Side-chain preferences of a nanobody directed at a Variovorax MarR family regulator

The starting design is a nanobody modelled against a helical surface of a MarR family transcriptional regulator from Variovorax. All structures and binding effects described here are computed, not measured. Residues are numbered sequentially along each chain, not by an antibody scheme.

Target sequence: MSAAVPGALDFCLALTHAQAGLARRLDDDLGAFHGLNFGDFTLLYLLMRSDHGRLPMPGLAHSLGLPVSALIRKMVLLEKTGLAERVAGPDTDARRHAALRPGGRRLVQDAVATVEAHCKEALRPVEPECLRAAHTALVAMSAMSGDNPPHGRAPACASG

Starting nanobody: QLQLVESGGGLVQAGGSLRLSCTASGSTRLMGWFRQGPGKEREFVAYIRVSSGSTYYADSVKGRFTISRDNAKNTLYLQMNSLKSEDTAVYYCAATTESRTRGLVWGKGTRVTVSS

Predicted structure:
């Protein structure tokens, strides 16, 4: 039977469709009830999880899948609303770090429950074994965008 | 043009319950509740997506509050159980429509006071 591995194009199109649908629903609801789009939530959430609420701009851009120029544009808007700011690093005057402001921390803390609920709903039909394997695959795919791609492979998802 | 009218607020002892209602004058896409306690900023409480019935809650109220909607009456409810003094606030109904995709339409609010 056709429990074969999907073609690479078919898989990536499915990933694109899944991400777009989740992002669209989150953009709608976060926008209405939290004043955030999902991209800005993701940015602020990564800062909240980081040591001291700060991350180097190039690393943050990489984590968001953005060129640094696009991250700078996002930061300009977040600075205007007091949610985040660009700051100097520990040993330089260059403003090459993004930092979370208290208003941004409060906004993300309020929004996390909404985002988690949406993520749980989106994943409700997914068996735990498949979720684990899929997450491993997504991490491996993300690592391929770096200069030194890893060589390992994620464990297979349960047949399905 | 969309109007939201809340009711059901009042004084209640800690541990008690109240049910808030919000009737909308027209079609809504998302409906929910915010609250503003004394000296605090307005904060999100819960919302429902009208098309699917999916519900979403702030962590501070999960397990104690239930949001629901009666489609026939175009009325949103917030069942508040196990009330605590920190739940004391003015509760605001809020909604979006299909034609108003940004920002919320707000009701005037209903006061809930939880006494110890």
């Amino acid at each position: 039977m056709s429990a074969a591995v999907p073609g690479a194009l078919d898989f990536c199109l499915a990933l694109t469709h899944a991400q777009a649908g989740l992002a669209r629903r989150l953009d709608d609801d976060l926008g209405a009830f939290h004043g955030l789009n999902f991209g800005d939530f993701t940015l602020l959430y990564l800062l909240m999880r980081s040591d001291h609420g700060r991350l180097p701009m190039p690393g943050l851009a990489h984590s968001l899948g953005l060129p640094v120029s696009a991250l700078i544009r996002k930061m300009v808007l977040l600075e205007k609303t007091g949610l985040a700011e660009r700051v100097a690093g520990p040993d330089t005057d260059a403003r090459r770090h993004a930092a979370l402001r208290p208003g941004g921390r409060r906004l993300v803390q309020d929004a996390v429950a909404t985002v988690e609920a949406h993520c749980k709903e989106a994943l409700r039909p997914v068996e735990p074994e498949c979720l684990r394997a899929a997450h491993t695959a997504l991490v491996a795919m993300s690592a391929m965008s770096g200069d030194n791609p890893p060589h390992g492979r994620a464990p297979a998802c349960a047949s399905g | 043009q969309l109007q939201l009218v809340e009711s059901g607020g009042g004084l209640v002892q800690a541990g008690g319950s109240l049910r808030l209602s919000c009737t909308a004058s027209g079609s809504t896409r998302l409906m929910g509740w915010f609250r503003q306690g004394p000296g605090k900023e307005r904060e999100f409480v819960a919302y429902i997506r009208v098309s699917s019935g999916s519900t979403y809650y702030a962590d501070s109220v999960k397990g104690r509050f239930t949001i629901s909607r009666d489609n026939a009456k175009n009325t949103l409810y917030l069942q508040m159980n196990s009330l605590k003094s920190e739940d004391t606030a003015v509760y605001y109904c809020a909604a979006t429509t299909e034609s108003r995709t940004r920002g919320l339409v707000w009701g005037k609010g209903t006061r809930v006071t939880v006494s110890s």

The nanobody gathers Leu30, Phe34, Phe44, Tyr47 and Leu104 around target Phe33, while its Tyr56 rests on target Ala117 and His118. Binder Arg29, Arg49 and Glu41 form salt bridges with target Asp28, Asp29 and Arg106, respectively. Each candidate is made from and compared with the reference, the best design so far.

The first candidate carries Tyr47His. The tyrosine hydrogen-bonds to target Asp29 and His118 and lies against Asp29, Phe33 and Thr114. The mutation is predicted to impair binding and is dropped. No reliable binding arrangement emerges, perhaps because the shorter histidine cannot span these partners.

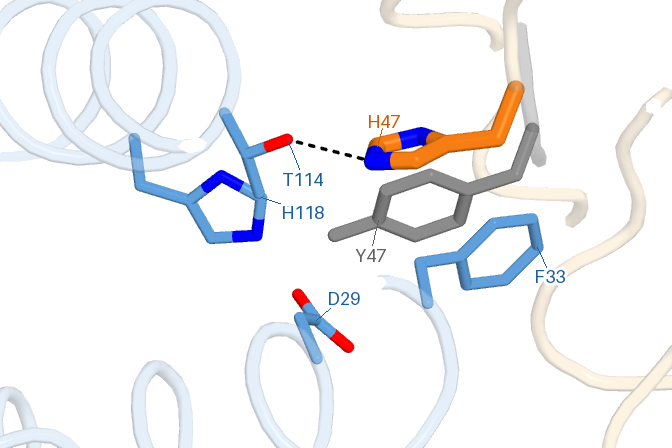
Tyr47His beside target Asp29, Phe33, Thr114 and His118, with the old side chain gray, the new one orange and target residues blue. Only one of the repeated predictions is pictured each time, with dashes for its possible hydrogen bonds; only those that persist from model to model count as bonds in the text.

Tyr47Phe keeps the ring that meets target Phe33 and removes the hydroxyl that reaches Asp29 and His118. It scores below the reference and cannot be placed with confidence. Since only the hydroxyl differs, its hydrogen bonds probably help anchor the nanobody.

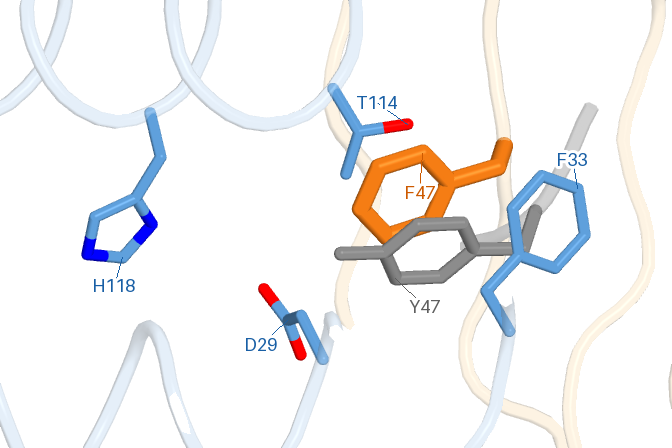
Tyr47Phe with target Asp29, Phe33, Thr114 and His118.

Met31Trp enlarges a side chain that only grazes target Phe33. This candidate comes out ahead in the prediction and becomes the reference. Tryptophan makes equally marginal contact, so the interface does not explain the gain.

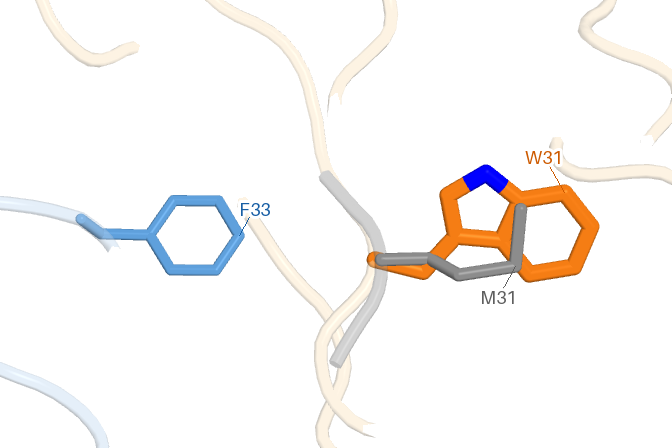
Met31Trp near target Phe33.

Tyr47Glu puts a carboxylate in place of the tyrosine linking target Asp29 and His118. It is expected to reduce affinity sharply, and no dependable complex is obtained. Loss of the ring is probably compounded by repulsion from Asp29.

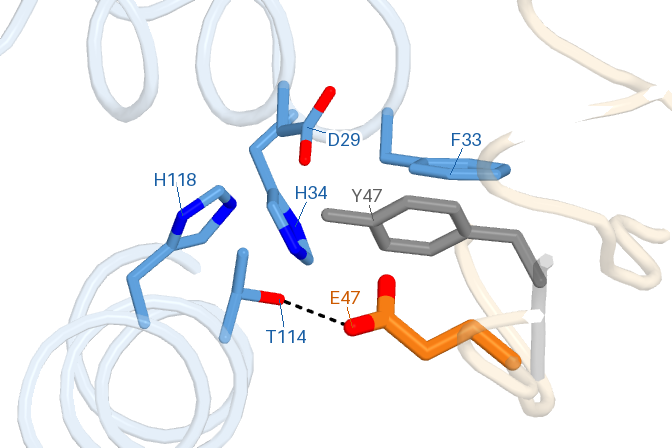
Tyr47Glu among target Asp29, Phe33, His34, Thr114 and His118.

Arg49Asn replaces an arginine that pairs with target Asp29 while lying against the similarly charged Arg25. The candidate scores below the reference. Asparagine scarcely reaches Asp29, and the nanobody shifts. Its Phe44 gains contact with target Asp110, but its Arg29, Tyr47 and Ser54 lose their polar links to Asp28, His118 and Glu121, respectively. The Arg49 salt bridge seems to outweigh any repulsion from Arg25.

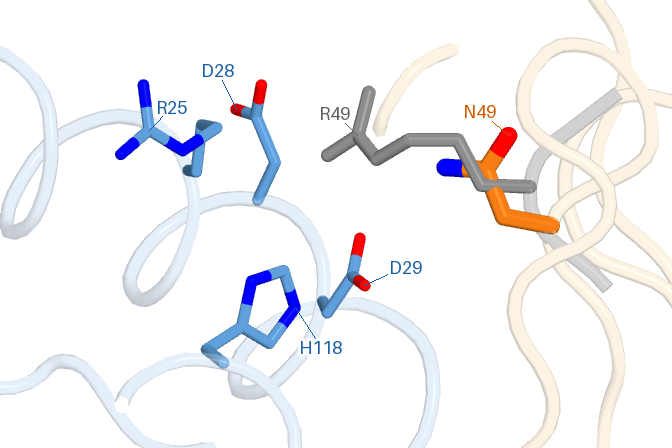
Arg49Asn with target Arg25, Asp28, Asp29 and His118.

Arg29Lys and Ser54Thr together alter the salt bridge to target Asp28 and the hydrogen bond to Glu121. The pair is predicted to be severely damaging and leaves the binding mode uncertain. Both mutations conserve chemical character, so reach or shape may matter, though their effects cannot be separated.

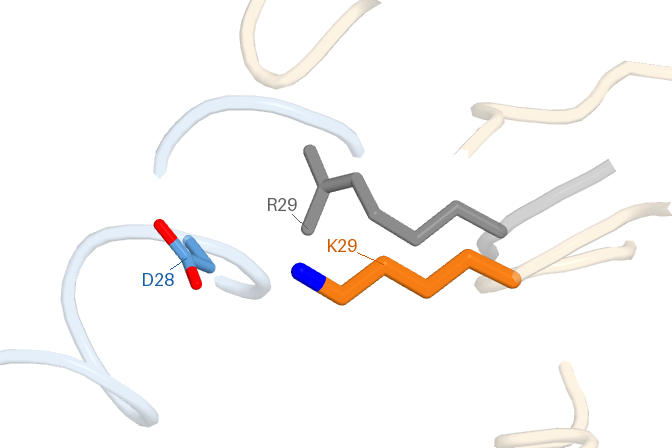
Arg29Lys beside target Asp28.

Arg29Tyr exchanges the charged partner of target Asp28 for a neutral aromatic residue. It is expected to enhance affinity and joins Trp31 in the reference. The tyrosine both hydrogen-bonds to Asp28 and rests against it, and binder Leu30 now touches that aspartate too. A snug polar contact may be worth more here than a flexible charge pair.

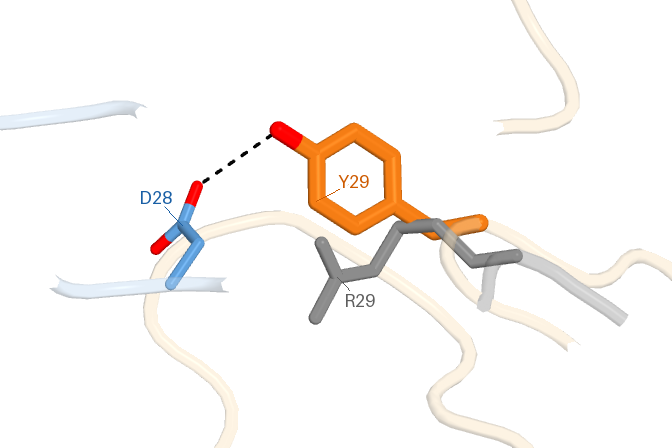
Arg29Tyr beside target Asp28.

The next candidate combines Tyr29Asp, Leu30Val and Tyr56Gln. In the reference, Tyr29 engages target Asp28, Leu30 touches Asp28, Asp29 and Phe33, and Tyr56 covers Ala117 and His118 while hydrogen-bonding to Glu121. The combination falls far behind in the prediction, with no trustworthy placement. Repulsion from Asp28 and reduced packing could both contribute.

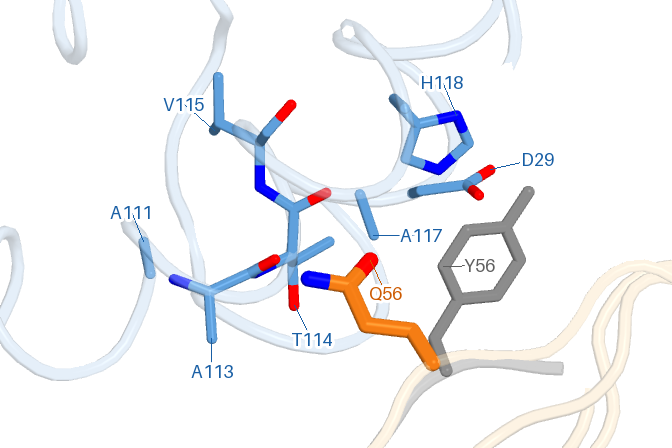
Tyr56Gln laid onto the earlier design's pose, near target Thr114, Ala117 and His118.

Tyr56His alone changes the ring that contacts target Ala117, His118 and Glu121. It scores far below the reference, and the complex is poorly defined. Histidine probably lacks the size to cover this helix and still reach the glutamate.

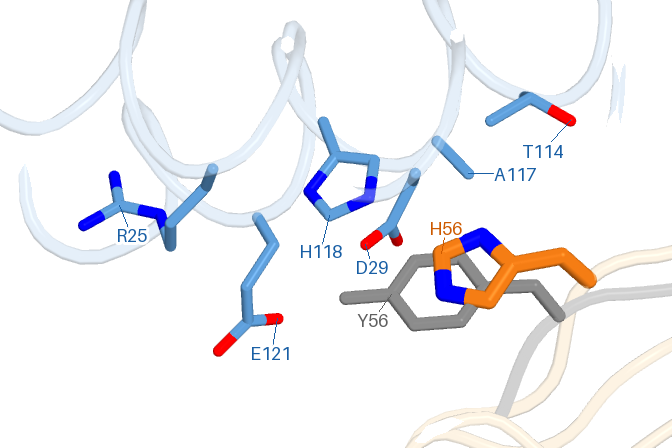
Tyr56His with target residues including Ala117, His118 and Glu121.

Tyr29Lys returns a positive charge to the position where tyrosine leans on and hydrogen-bonds to target Asp28. It is predicted to impair binding, so tyrosine stays. Lysine does form a salt bridge with Asp28, but binder Leu30 loses its contact there. This supports the inference that charge alone is no substitute for the ring and hydroxyl.

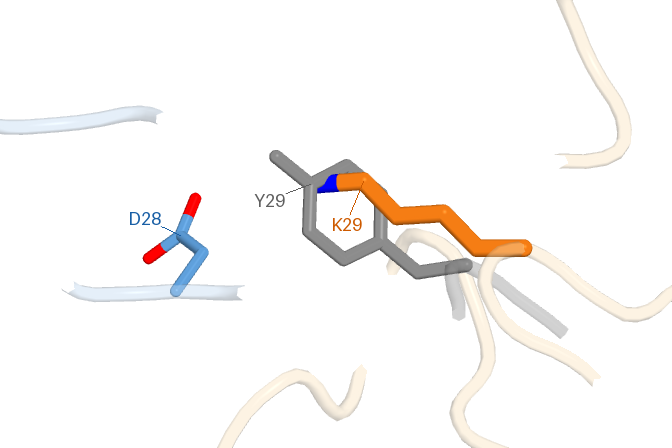
Tyr29Lys beside target Asp28.

Ser99Tyr and Thr101Pro alter the nanobody's third hypervariable loop at positions with no persistent target contact. Together they are predicted to be advantageous, and both enter the reference. Tyr99 remains unengaged, whereas Pro101 settles against target Asp28. Binder Arg102 now touches Asp27 and forms a salt bridge with Asp28, and binder Arg49 hydrogen-bonds to the backbone of target Arg25. Proline may stiffen the loop in a useful shape, but its contribution is not isolated.

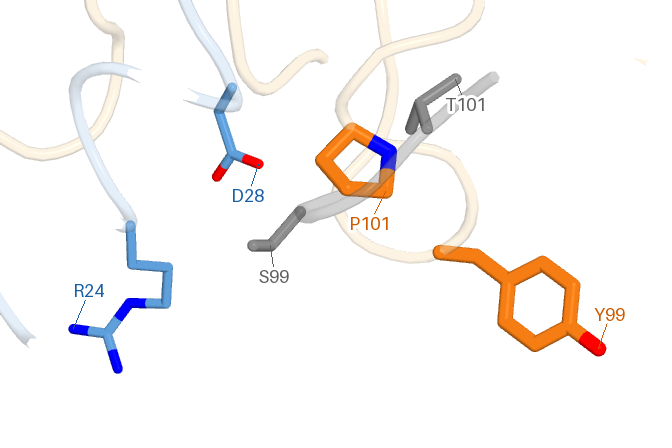
Thr101Pro and Ser99Tyr with target Arg24 and Asp28.

Tyr29His, Trp31Ile and Arg102His are introduced together. Tyr29 and Arg102 both hold target Asp28, Arg102 also meets Asp27, and Trp31 brushes Phe33. The set is expected to reduce affinity greatly. His29 hardly reaches Asp28, His102 touches it without a salt bridge, and binder Leu30 withdraws from it, while Ile31 remains peripheral. A loosened grip on Asp28 is the likely shared cause.

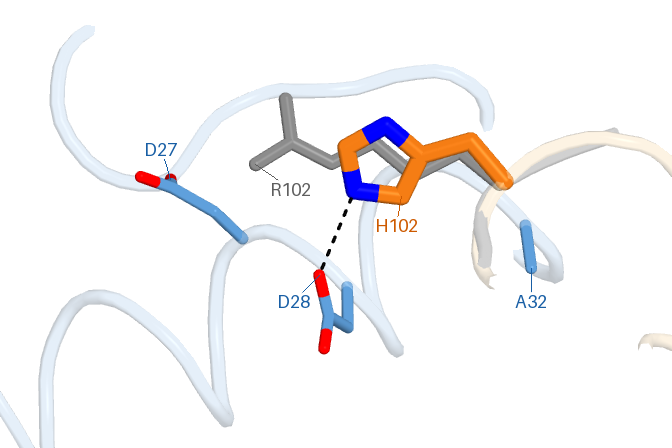
Arg102His with target Asp27, Asp28 and Ala32.

Trp31Met and Tyr99Ser restore two starting residues, accompanied by Gly103Asp. Trp31 lightly touches target Phe33, and the other two have no lasting target partner. The candidate scores above the reference and replaces it. Met31 is again marginal, and neither Ser99 nor Asp103 engages the target steadily. Binder Arg49 gains packing against target Asp29 but loses its hydrogen bond to the Arg25 backbone, and binder Leu30 leaves Asp28. These contacts do not clearly account for the gain, which might reflect a change in loop conformation.

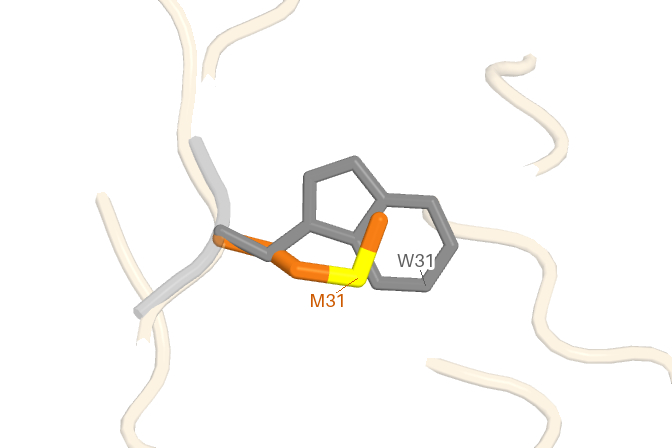
Trp31Met, with no target residue close enough to be drawn.

Tyr47Asn, Arg49Trp and Arg102Trp replace the tyrosine bridging target Asp29 and His118 and the arginines paired with Asp29 and Asp28. The candidate comes out far behind in the prediction. The nanobody sits elsewhere, with Asn47 hydrogen-bonded to target Thr136, Trp49 against Arg132 and His135, and Trp102 at Thr42, Leu46 and the Ser63 backbone. Removing these partners of the aspartates plausibly erases the preference for the original site.

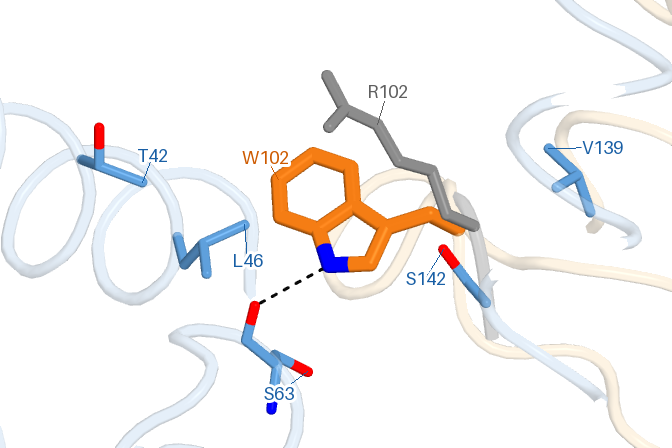
Arg102Trp with the old binder laid onto the new pose, near target Thr42, Leu46 and Ser63.

Leu30Gly and Tyr47Val shrink two residues that both lie against target Asp29 and Phe33. They are predicted to impair binding severely, and no convincing arrangement results. Glycine has no side chain and valine no ring or hydroxyl, so packing and hydrogen bonding probably suffer together.

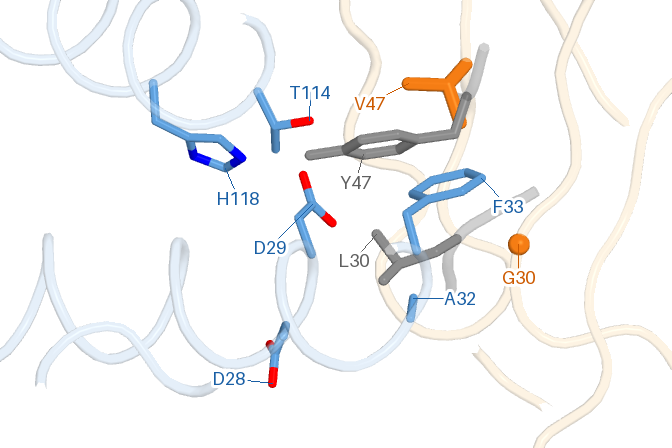
Tyr47Val and Leu30Gly near target Asp29, Phe33, Thr114 and His118.

Arg49Asn is now made in the current reference, where the arginine runs along target Arg25 and Asp29 and pairs with the latter. It is expected to reduce affinity. Asparagine keeps no regular contact with the target, suggesting that arginine's length and charge are useful in both backgrounds.

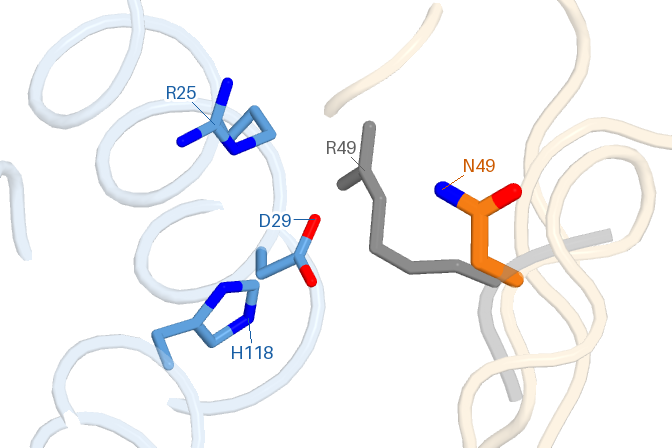
Arg49Asn with target Arg25, Asp29 and His118.

Tyr29His and Leu104Phe change the tyrosine on target Asp28 and the leucine on Ala32 and Phe33. The candidate scores far below the reference, and its position on the target is unresolved. Histidine may fall short of Asp28, or phenylalanine may crowd its neighbors, but neither is tested alone.

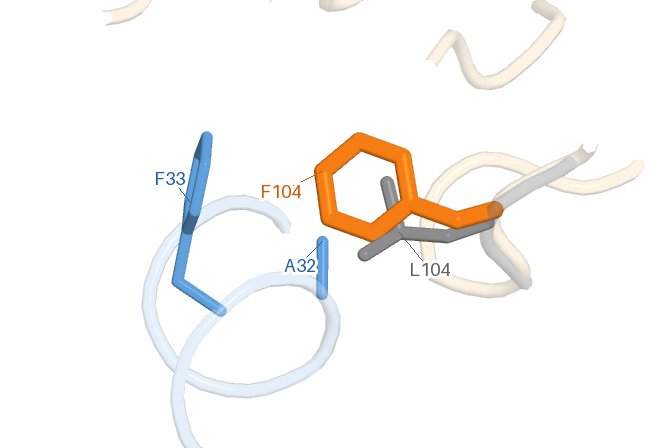
Leu104Phe beside target Ala32 and Phe33.

The best design overall is the reference produced by Trp31Met, Tyr99Ser and Gly103Asp, which differs from the start by Arg29Tyr, Thr101Pro and Gly103Asp. It scores far above the starting nanobody, and its interface is predicted with confidence.

Its sequence is: QLQLVESGGGLVQAGGSLRLSCTASGSTYLMGWFRQGPGKEREFVAYIRVSSGSTYYADSVKGRFTISRDNAKNTLYLQMNSLKSEDTAVYYCAATTESRPRDLVWGKGTRVTVSS

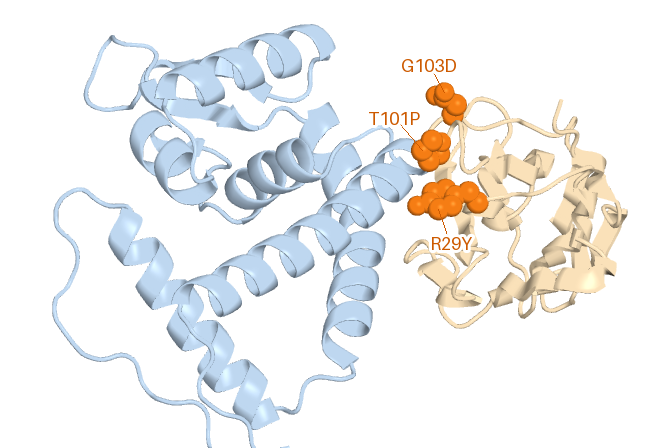
The whole final complex, with the target pale blue, the binder pale orange and side chains that differ from the start as orange spheres.

The predictions favor a binder that surrounds target Phe33 with hydrophobic side chains and supplies partners for Asp28 and Asp29. Binder Leu30, Phe34, Phe44 and Leu104 provide the hydrophobic surface, although none is varied alone. Single mutations support tyrosine at 47 to link target Asp29 and His118, tyrosine at 56 to cover Ala117 and His118, tyrosine at 29 to hold Asp28, and a long, positive arginine at 49 to reach Asp29. Binder Pro101 and Arg102, which meet Asp28, and the neighboring Asp103 are supported only by combined mutations. The predictions disfavor shortening these tyrosines, removing the hydroxyl or placing an acid at 47, and stripping away the arginines at 49 and 102 that face the target's aspartates.